# Remodelling a nanobody interface on a MazF family protein

## The chemical problem at the site

The target is a MazF family transcriptional regulator from Gammaproteobacteria; the family is best known for toxins that cut RNA. The binder is a nanobody of 118 residues, and both chains are numbered sequentially from their first residue.

Target sequence: MGALTTGQVVVLPFPFSDLTQNKSRPALLLANAERGDWVACQITSRAYTDIRAIEINNDNFIDGSLHCVSYARVGKLFTAHESLFSGIVGKLGEEKLNEIKSAVISLLQNTNDTSL

Starting nanobody: EVQLQESGGGLVQAGGSLRLSCAASGSTRYVFRTGWYRQAPGKQREVVAVIIRNGRTAYVDSVKGRFTISRDNAKNTVYLQMNSLKPEDTAVYYCNVDIVGADDKTEWGKGTLVTVSS

The two are predicted to dock like this:
Amino acid sequence: MGALTTGQVVVLPFPFSDLTQNKSRPALLLANAERGDWVACQITSRAYTDIRAIEINNDNFIDGSLHCVSYARVGKLFTAHESLFSGIVGKLGEEKLNEIKSAVISLLQNTNDTSL
Amino acid sequence: EVQLQESGGGLVQAGGSLRLSCAASGSTRYVFRTGWYRQAPGKQREVVAVIIRNGRTAYVDSVKGRFTISRDNAKNTVYLQMNSLKPEDTAVYYCNVDIVGADDKTEWGKGTLVTVSS
Repeated sequence: MGALTTGQVVVLPFPFSDLTQNKSRPALLLANAERGDWVACQITSRAYTDIRAIEINNDNFIDGSLHCVSYARVGKLFTAHESLFSGIVGKLGEEKLNEIKSAVISLLQNTNDTSL
Repeated sequence: EVQLQESGGGLVQAGGSLRLSCAASGSTRYVFRTGWYRQAPGKQREVVAVIIRNGRTAYVDSVKGRFTISRDNAKNTVYLQMNSLKPEDTAVYYCNVDIVGADDKTEWGKGTLVTVSS
């Protein structure tokens, strides 16, 4: 696996490390968190109830693609070590990556905990 | 979409060997995990072995040391080499893949029967 960069969409197991009991899930790399750790957000094929999800379609990739139209779950941030990554499925272009990063930044800056 | 074709099943004496093949076609670039599963009559389908695109493998304990999963990337084919077969290995063997980017969607082959006589 070549050098990892922000904007790549990686594949990792979920929910367990046991390869016989997990499934492959995509995630978007958002930030290098040192020592092989990456801040990432979940990617799903459904955004049914998530008003913060940002659509990713194949035109948004500069390399690779996903199987179908997908959604970056801006509120589902996590950290994962690169040793968990099964591979890279593609890389988003700067415009879509910046859109998603801006949404994450806005989420973190917004301290209003009341649903309206 | 991904289509899977298993082959290589048959009747074999205990102690014998078989190699199963799972040829994948279609949108295979979204396949990062391939597994072999088996289902004996009246039993639940169980995992046998898995292989990840990065080369990592895992096996259920009952087949460790006897079965080997491998992949030929040029042919989009995953193999299960089954050695030292036992009557309890008798089952329909299925290959299965996860489709990355299609939440929990998997594809199954039609299965290939392996019968191990005592």

The site asks one small binding surface to satisfy several kinds of chemistry. The target offers a nonpolar patch built from V11, L12, P13, P26 and V89, with L19 and L66 on neighbouring loops. Beside it stand the basic side chains of K23, R25 and R46, and between these lie serines, N22 and exposed backbone that can form hydrogen bonds. A binder therefore has to cover greasy surface, answer positive charge and pair with polar groups at once.

The starting nanobody divides this work among its three loops. In CDR1, Y30 lies against S65, L66 and H67, F32 covers V11 and V89, and R33 hydrogen-bonds around L19, T20 and N22. CDR2 places I52 and its neighbours near L19 and S86. In CDR3, V100 sits on V11 and P26, while D98, D103 and D104 face K23, S45 and R25. Each round below changes one or two binder residues and compares the result with the reference, the best design so far. Structures and outcomes alike are computed from modelled interfaces; no experiment has tested them.

## G101L

The first round replaces G101, in the middle of CDR3, with leucine. In the starting design this glycine makes only slight contact with P26, S45, L66, C68 and S70 of the target.

G101L / the target: strongly unfavorable, by prediction. The reference remains the starting design. The model no longer places residue 101 reliably, so there are no new contacts to read. Glycine has no side chain, and a likely reason for the loss is that the loop has little room here for the bulk of leucine.

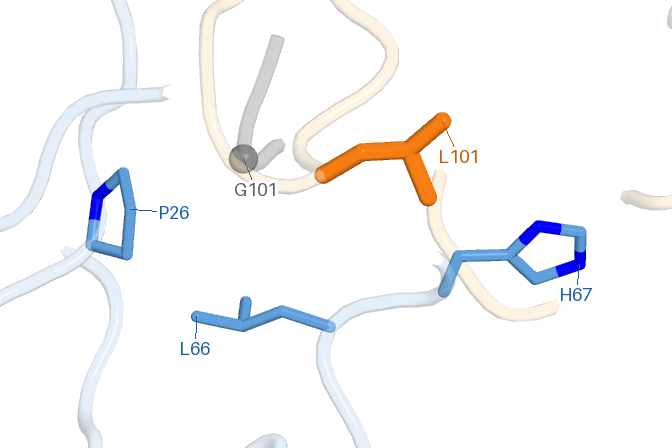
Close-up of G101L near P26, L66 and H67 of the target, with the old side chain in gray, the new one in orange and the target's residues in blue. Each close-up shows one of several predicted models, with close polar atoms joined by dashes; the text follows the consensus of the predictions, so the two can differ.

## I52W

This round turns to CDR2, where I52 rests on L19 and S86 of the target. The change puts tryptophan in its place.

Relative to the reference, I52W makes the nanobody a far better predicted binder of the target. The change is kept, and W52 becomes part of the reference. The new side chain reaches L12, P13, K23, S24 and S86. Nearby, R33 now lies against N22 and K23, and D98 gains a hydrogen bond to S24. Some contacts are given up: R33 loses its bond to the backbone of L19, and V50 and R56 move off that leucine. The gain probably comes from the broad aromatic surface of tryptophan, which covers nonpolar L12 and P13 where isoleucine does not reach.

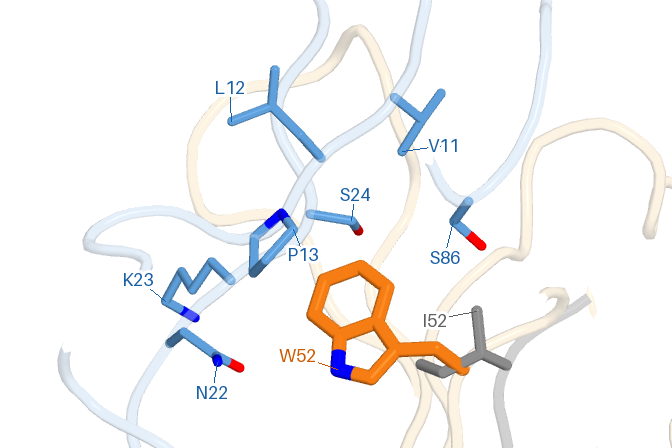
Close-up of I52W with V11, L12, P13, N22, K23, S24 and S86 of the target.

## F32W + G101M

Two changes come together here. F32, in CDR1, becomes tryptophan; in the reference it covers V11, S86, G87 and V89. G101, in CDR3, becomes methionine; it has only light contact with the target, around P26, S45, L66, H67, C68 and S70.

Looking at F32W + G101M, the predicted binding verdict is strongly unfavorable, and the reference is unchanged. Neither new side chain settles into a dependable position. Both are larger than the residues they replace, so crowding is a plausible cause, but the pair cannot show which change does the damage.

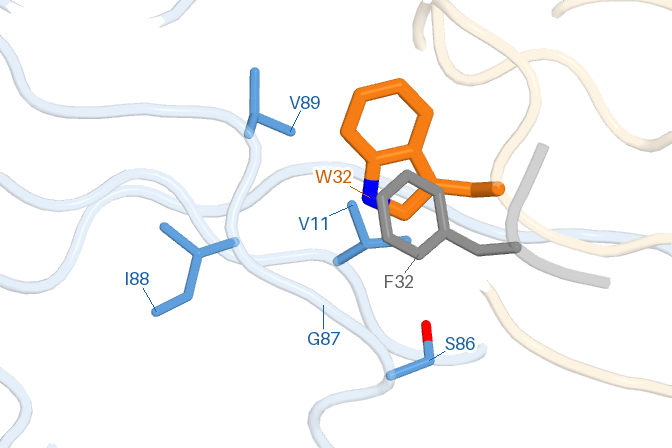
Close-up of F32W with V11, S86, G87, I88 and V89 of the target.

## V100M

V100 sits near the tip of CDR3, against V11, S24 and P26 of the target. This round exchanges it for methionine, which is also nonpolar but longer and more flexible.

V100M / the target: strongly unfavorable, again as a prediction. The reference stands. The methionine has no trustworthy placement, so its contacts cannot be described. Since the nonpolar character is preserved, the extra length and flexibility are the likelier problem: a compact side chain appears to suit this spot better.

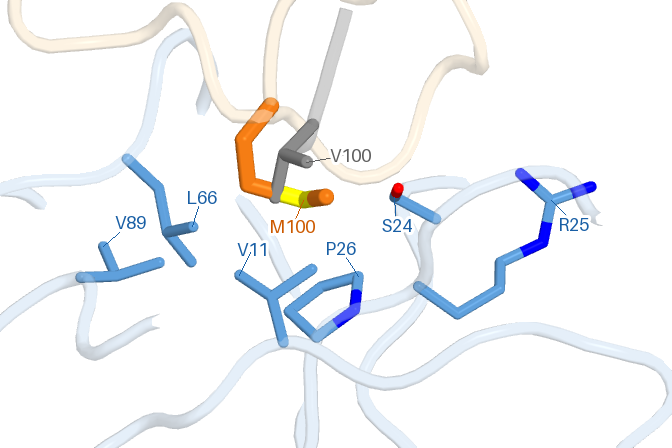
Close-up of V100M with V11, S24, R25, P26, L66 and V89 of the target.

## Y59T

Y59 lies at the end of CDR2 and only grazes T20 of the target. The change to threonine removes the aromatic ring and leaves a small polar side chain.

Relative to the reference, Y59T makes the nanobody an equivalent binder of the target, according to the prediction. The reference keeps Y59. T59 still makes only marginal contact with T20. With so little interface at stake before or after, a small effect is what one would expect.

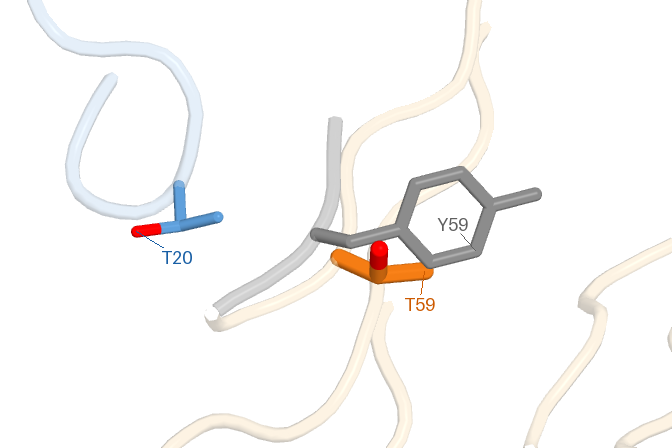
Close-up of Y59T beside T20 of the target.

## Y30N

Back in CDR1, Y30 hydrogen-bonds to S65 and lies along S65, L66 and H67 of the target. Here it becomes asparagine, which is polar but has no ring.

Looking at Y30N, the predicted binding verdict is strongly unfavorable. The tyrosine stays in the reference. The model gives no reliable arrangement for N30 against the target. Asparagine can still form hydrogen bonds, so the missing aromatic surface over L66 and H67 is the more probable reason for the loss.

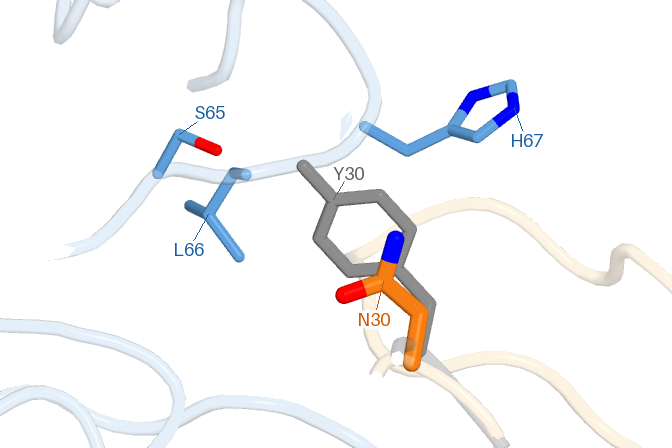
Y30N laid onto the earlier design's pose, with S65, L66 and H67 of the target.

## T106Y

T106 is near the end of CDR3, where it touches K23 of the target only slightly. The change installs tyrosine.

T106Y / the target: no effect is predicted, and T106 is retained. Yet the contacts do change. Y106 lies against K23 and hydrogen-bonds to it, and Y30 gains a bond to the backbone of S65, while W52 loses its contact with K23. One contact on the lysine may simply be traded for another, which would leave the balance level.

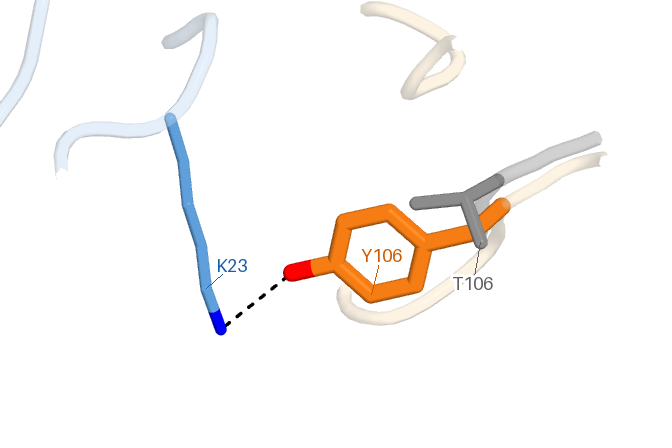
Close-up of T106Y beside K23 of the target.

## Y59D

Position 59 returns, this time with aspartate in place of the tyrosine that skims T20 of the target. The change brings a negative charge as well as a smaller side chain.

Relative to the reference, Y59D makes the nanobody an equivalent predicted binder, so the reference is unchanged. D59 touches T20 as weakly as the tyrosine did. Elsewhere, the backbone of D103 gains a hydrogen bond to R25, without a visible benefit in the verdict. The charge probably matters little because the side chain hardly meets the target.

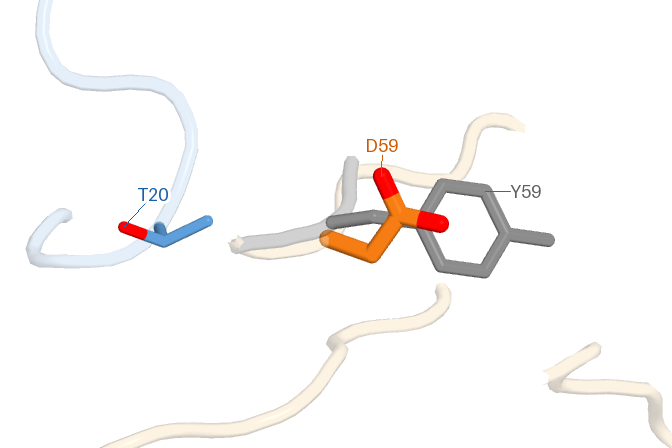
Close-up of Y59D beside T20 of the target.

## D98S + D103Q

This round changes two acidic residues of CDR3. D98, which hydrogen-bonds to S24 and to its backbone, becomes serine. D103, which lies against T44 and S45 and forms several hydrogen bonds with S45, becomes glutamine.

Looking at D98S + D103Q, the predicted binding verdict is strongly unfavorable, and both aspartates remain in the reference. Neither replacement is placed with any confidence. Both changes remove a negative charge from a loop that faces K23 and R25, which may well explain the loss. How much each contributes remains open.

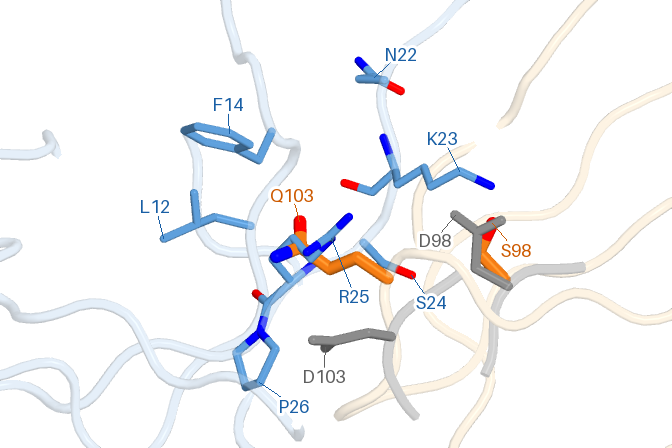
D98S and D103Q laid onto the earlier design's pose, with L12, F14, N22, K23, S24, R25 and P26 of the target.

## A58N + T106E

Two more positions change together. A58, in CDR2, rests on L19 of the target and becomes asparagine. T106, in CDR3, makes slight contact with K23 and becomes glutamate.

A58N + T106E / the target: favorable, as predicted. Both changes enter the reference, which now carries W52, N58 and E106. N58 still lies on L19, while E106 shows no stable contact in this model. Y30 gains a hydrogen bond to the backbone of S65, and the backbone of D103 gains one to R25; W52 lets go of K23. A negative charge near K23 could help even without a fixed contact, but the pair does not reveal which change earns the improvement.

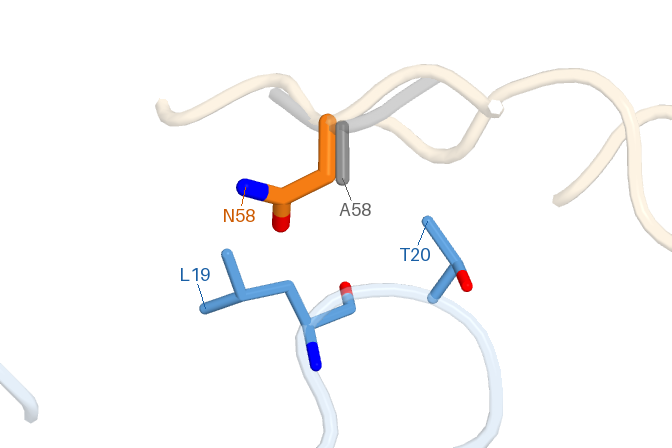
Close-up of A58N with L19 and T20 of the target.

## A102N

A102, in CDR3, has only a faint contact with S45 and H67 of the target. This round replaces it with asparagine, which is larger and polar.

Relative to the reference, A102N makes the nanobody a better predicted binder of the target, and N102 is carried forward. The new side chain rests on H67 and C68. Around it, Y30 reaches V89, and D103 hydrogen-bonds to T44 and lies against R46, although it loses a bond to S45 and its backbone bond to R25. Y30 also gives up its bond to the backbone of S65. The likely benefit is that asparagine fills space beside H67 that alanine leaves largely unused.

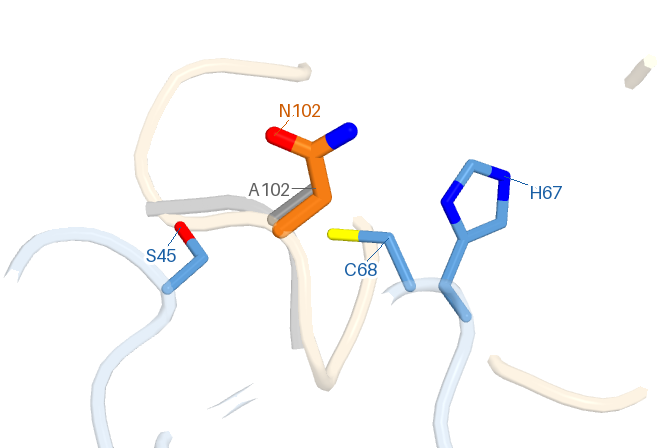
Close-up of A102N with S45, H67 and C68 of the target.

## V100L

V100 is tested again, now in the updated reference, where it still covers V11, S24 and P26 of the target. Leucine adds a little bulk while remaining nonpolar.

Looking at V100L, the predicted binding verdict is unfavorable, though less severely so than for methionine at this position. V100 stays. L100 actually touches more of the target, adding R25, L66 and V89. In exchange, Y30 loses V89, F32 loses G87, and N54 loses its hydrogen bond to the backbone of F85. The larger side chain probably gains its own contacts at the expense of its neighbours'.

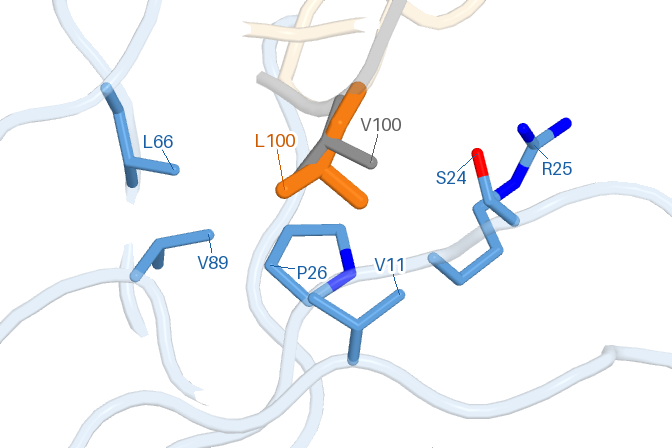
Close-up of V100L with V11, S24, R25, P26, L66 and V89 of the target.

## Y59F

Y59 still has only a passing contact with T20 of the target. Phenylalanine keeps the ring and removes the hydroxyl.

Y59F / the target: no effect, in the model's estimate. The reference keeps its tyrosine. F59 brushes L19 instead of T20, and this contact is just as slight. The hydroxyl evidently contributes little in the prediction, in keeping with a residue at the margin of the interface.

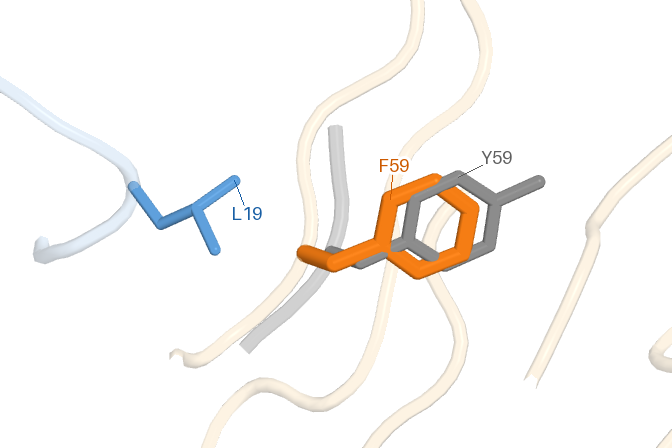
Close-up of Y59F beside L19 of the target.

## Y30F

In the current reference, Y30 lies over S65, L66, H67 and V89 of the target and hydrogen-bonds to S65 and to the backbone of L66. Changing it to phenylalanine removes the hydroxyl but keeps the ring.

Relative to the reference, Y30F makes the nanobody an equivalent binder, as far as the prediction can tell. The tyrosine is retained. F30 still covers S65, L66 and H67, but both hydrogen bonds and the contact with V89 are gone. That the verdict holds level suggests that the ring carries most of this residue's value.

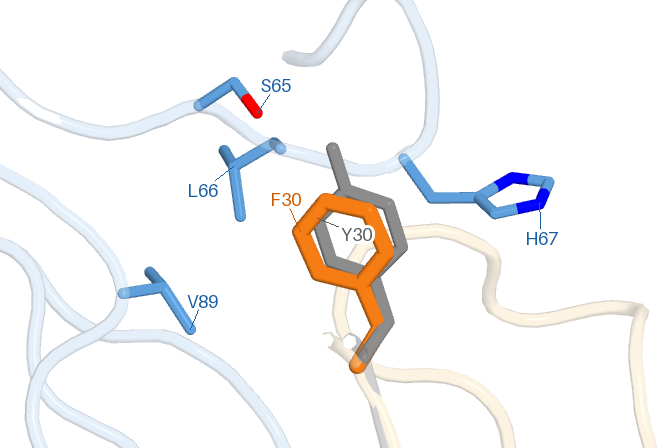
Close-up of Y30F with S65, L66, H67 and V89 of the target.

## F32V

F32, in CDR1, covers V11, G87 and V89 of the target. Valine is nonpolar too, but much smaller and without a ring.

Looking at F32V, the predicted binding verdict is strongly unfavorable, and F32 remains. V32 cannot be placed reliably. Valine keeps the nonpolar character but not the size, so the probable cause is lost coverage of V11 and V89.

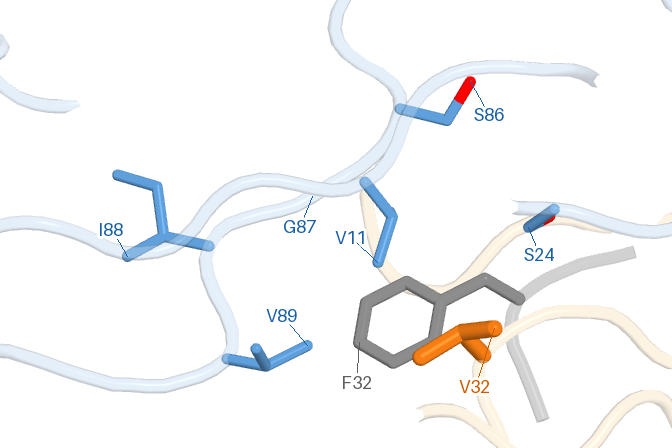
Close-up of F32V with V11, S24, S86, G87, I88 and V89 of the target.

## Y30R + R56P

Y30, with its ring over L66, H67 and V89 and its hydrogen bonds at S65 and L66, becomes arginine. At the same time R56, a CDR2 residue in light contact with S83 and L84 of the target, becomes proline.

Y30R + R56P / the target: strongly unfavorable, by prediction. Neither change is adopted. The model finds no dependable position for either new residue. Arginine puts a charged, flexible chain where an aromatic ring covered nonpolar surface, which may account for much of the loss, but the part played by R56P cannot be separated.

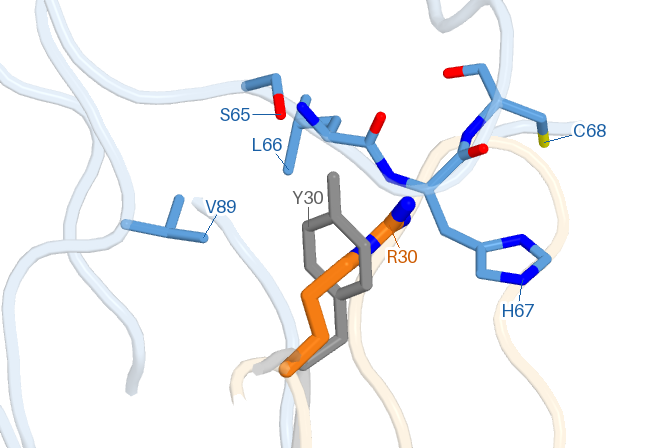
Y30R laid onto the earlier design's pose, with S65, L66, H67, C68 and V89 of the target.

## Y30V + N54S

Y30 changes once more, to valine, losing both ring and hydroxyl. Its partner in this round is N54, in CDR2, which becomes serine. N54 lies on S86 of the target, pairs with it backbone to backbone, and hydrogen-bonds through its side chain to the backbone of F85.

Relative to the reference, Y30V + N54S makes the nanobody a far poorer predicted binder of the target. The reference is unchanged. Both new side chains lack a credible placement. Valine offers less surface than the tyrosine ring, and serine is shorter than asparagine; either could contribute, and the round does not tell them apart.

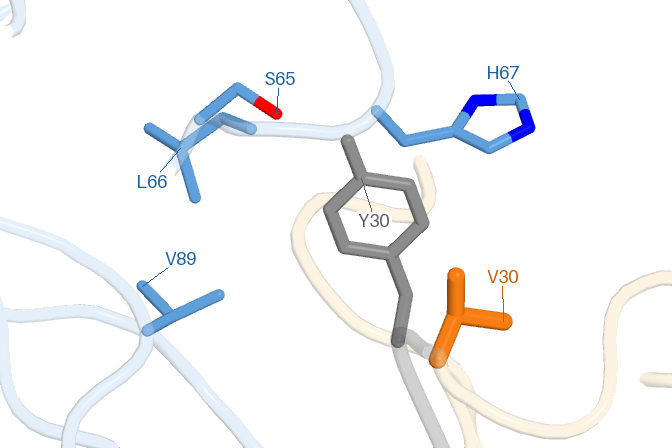
Y30V laid onto the earlier design's pose, with S65, L66, H67 and V89 of the target.

## The final design

The best design overall is the reference that carries I52W, A58N, A102N and T106E. It is predicted to bind far better than the starting nanobody, and its modelled interface is confident. In this last model E106 forms a salt bridge with K23, D98 one with R25, and D104 one with R46.

Final nanobody: EVQLQESGGGLVQAGGSLRLSCAASGSTRYVFRTGWYRQAPGKQREVVAVIWRNGRTNYVDSVKGRFTISRDNAKNTVYLQMNSLKPEDTAVYYCNVDIVGNDDKEEWGKGTLVTVSS

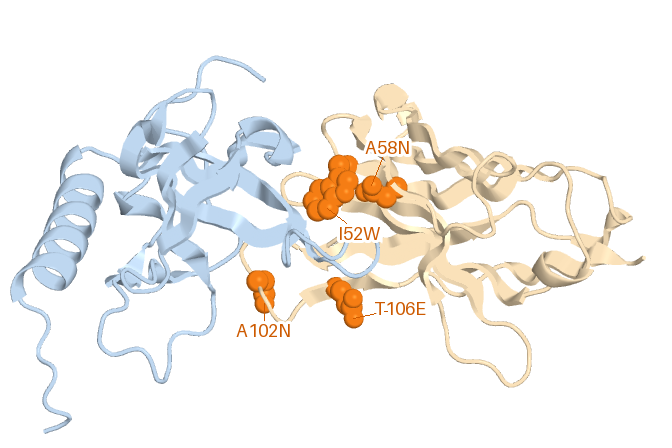
The whole final complex, with the target in pale blue, the nanobody in pale orange and the side chains that differ from the start as orange spheres.

## What this target wants from a binder

The predictions favor broad aromatic side chains over the target's nonpolar surface. Position 52 rewards tryptophan, which covers L12 and P13. Position 30 wants an aromatic ring over L66 and H67: phenylalanine serves as well as tyrosine, asparagine alone fails badly, and arginine and valine fail in company with other changes. Position 32 favors phenylalanine against V11 and V89; valine is too small, and tryptophan does poorly in a pair that leaves its own effect uncertain.

CDR3 needs a closer fit. Position 100 prefers compact valine beside V11 and P26, since leucine is worse and methionine much worse. Position 101 is best left as glycine: leucine alone is strongly unfavorable, and methionine fares no better alongside F32W. Position 102 benefits from asparagine next to H67 and C68.

The basic residues K23, R25 and R46 call for acidic partners. Keeping D98 and D103 is the safer choice, although they were changed only together. Glutamate at 106 belongs to a favorable pair with N58, so its own share is unproven; tyrosine there is neutral. N54 is worth preserving for its bonds near F85 and S86, with the same reservation about a paired change. Position 59 sits at the margin and tolerates threonine, aspartate or phenylalanine, which leaves it free for other needs. Above all, the predictions advise against trading a well-fitted side chain for one that merely touches more of the target.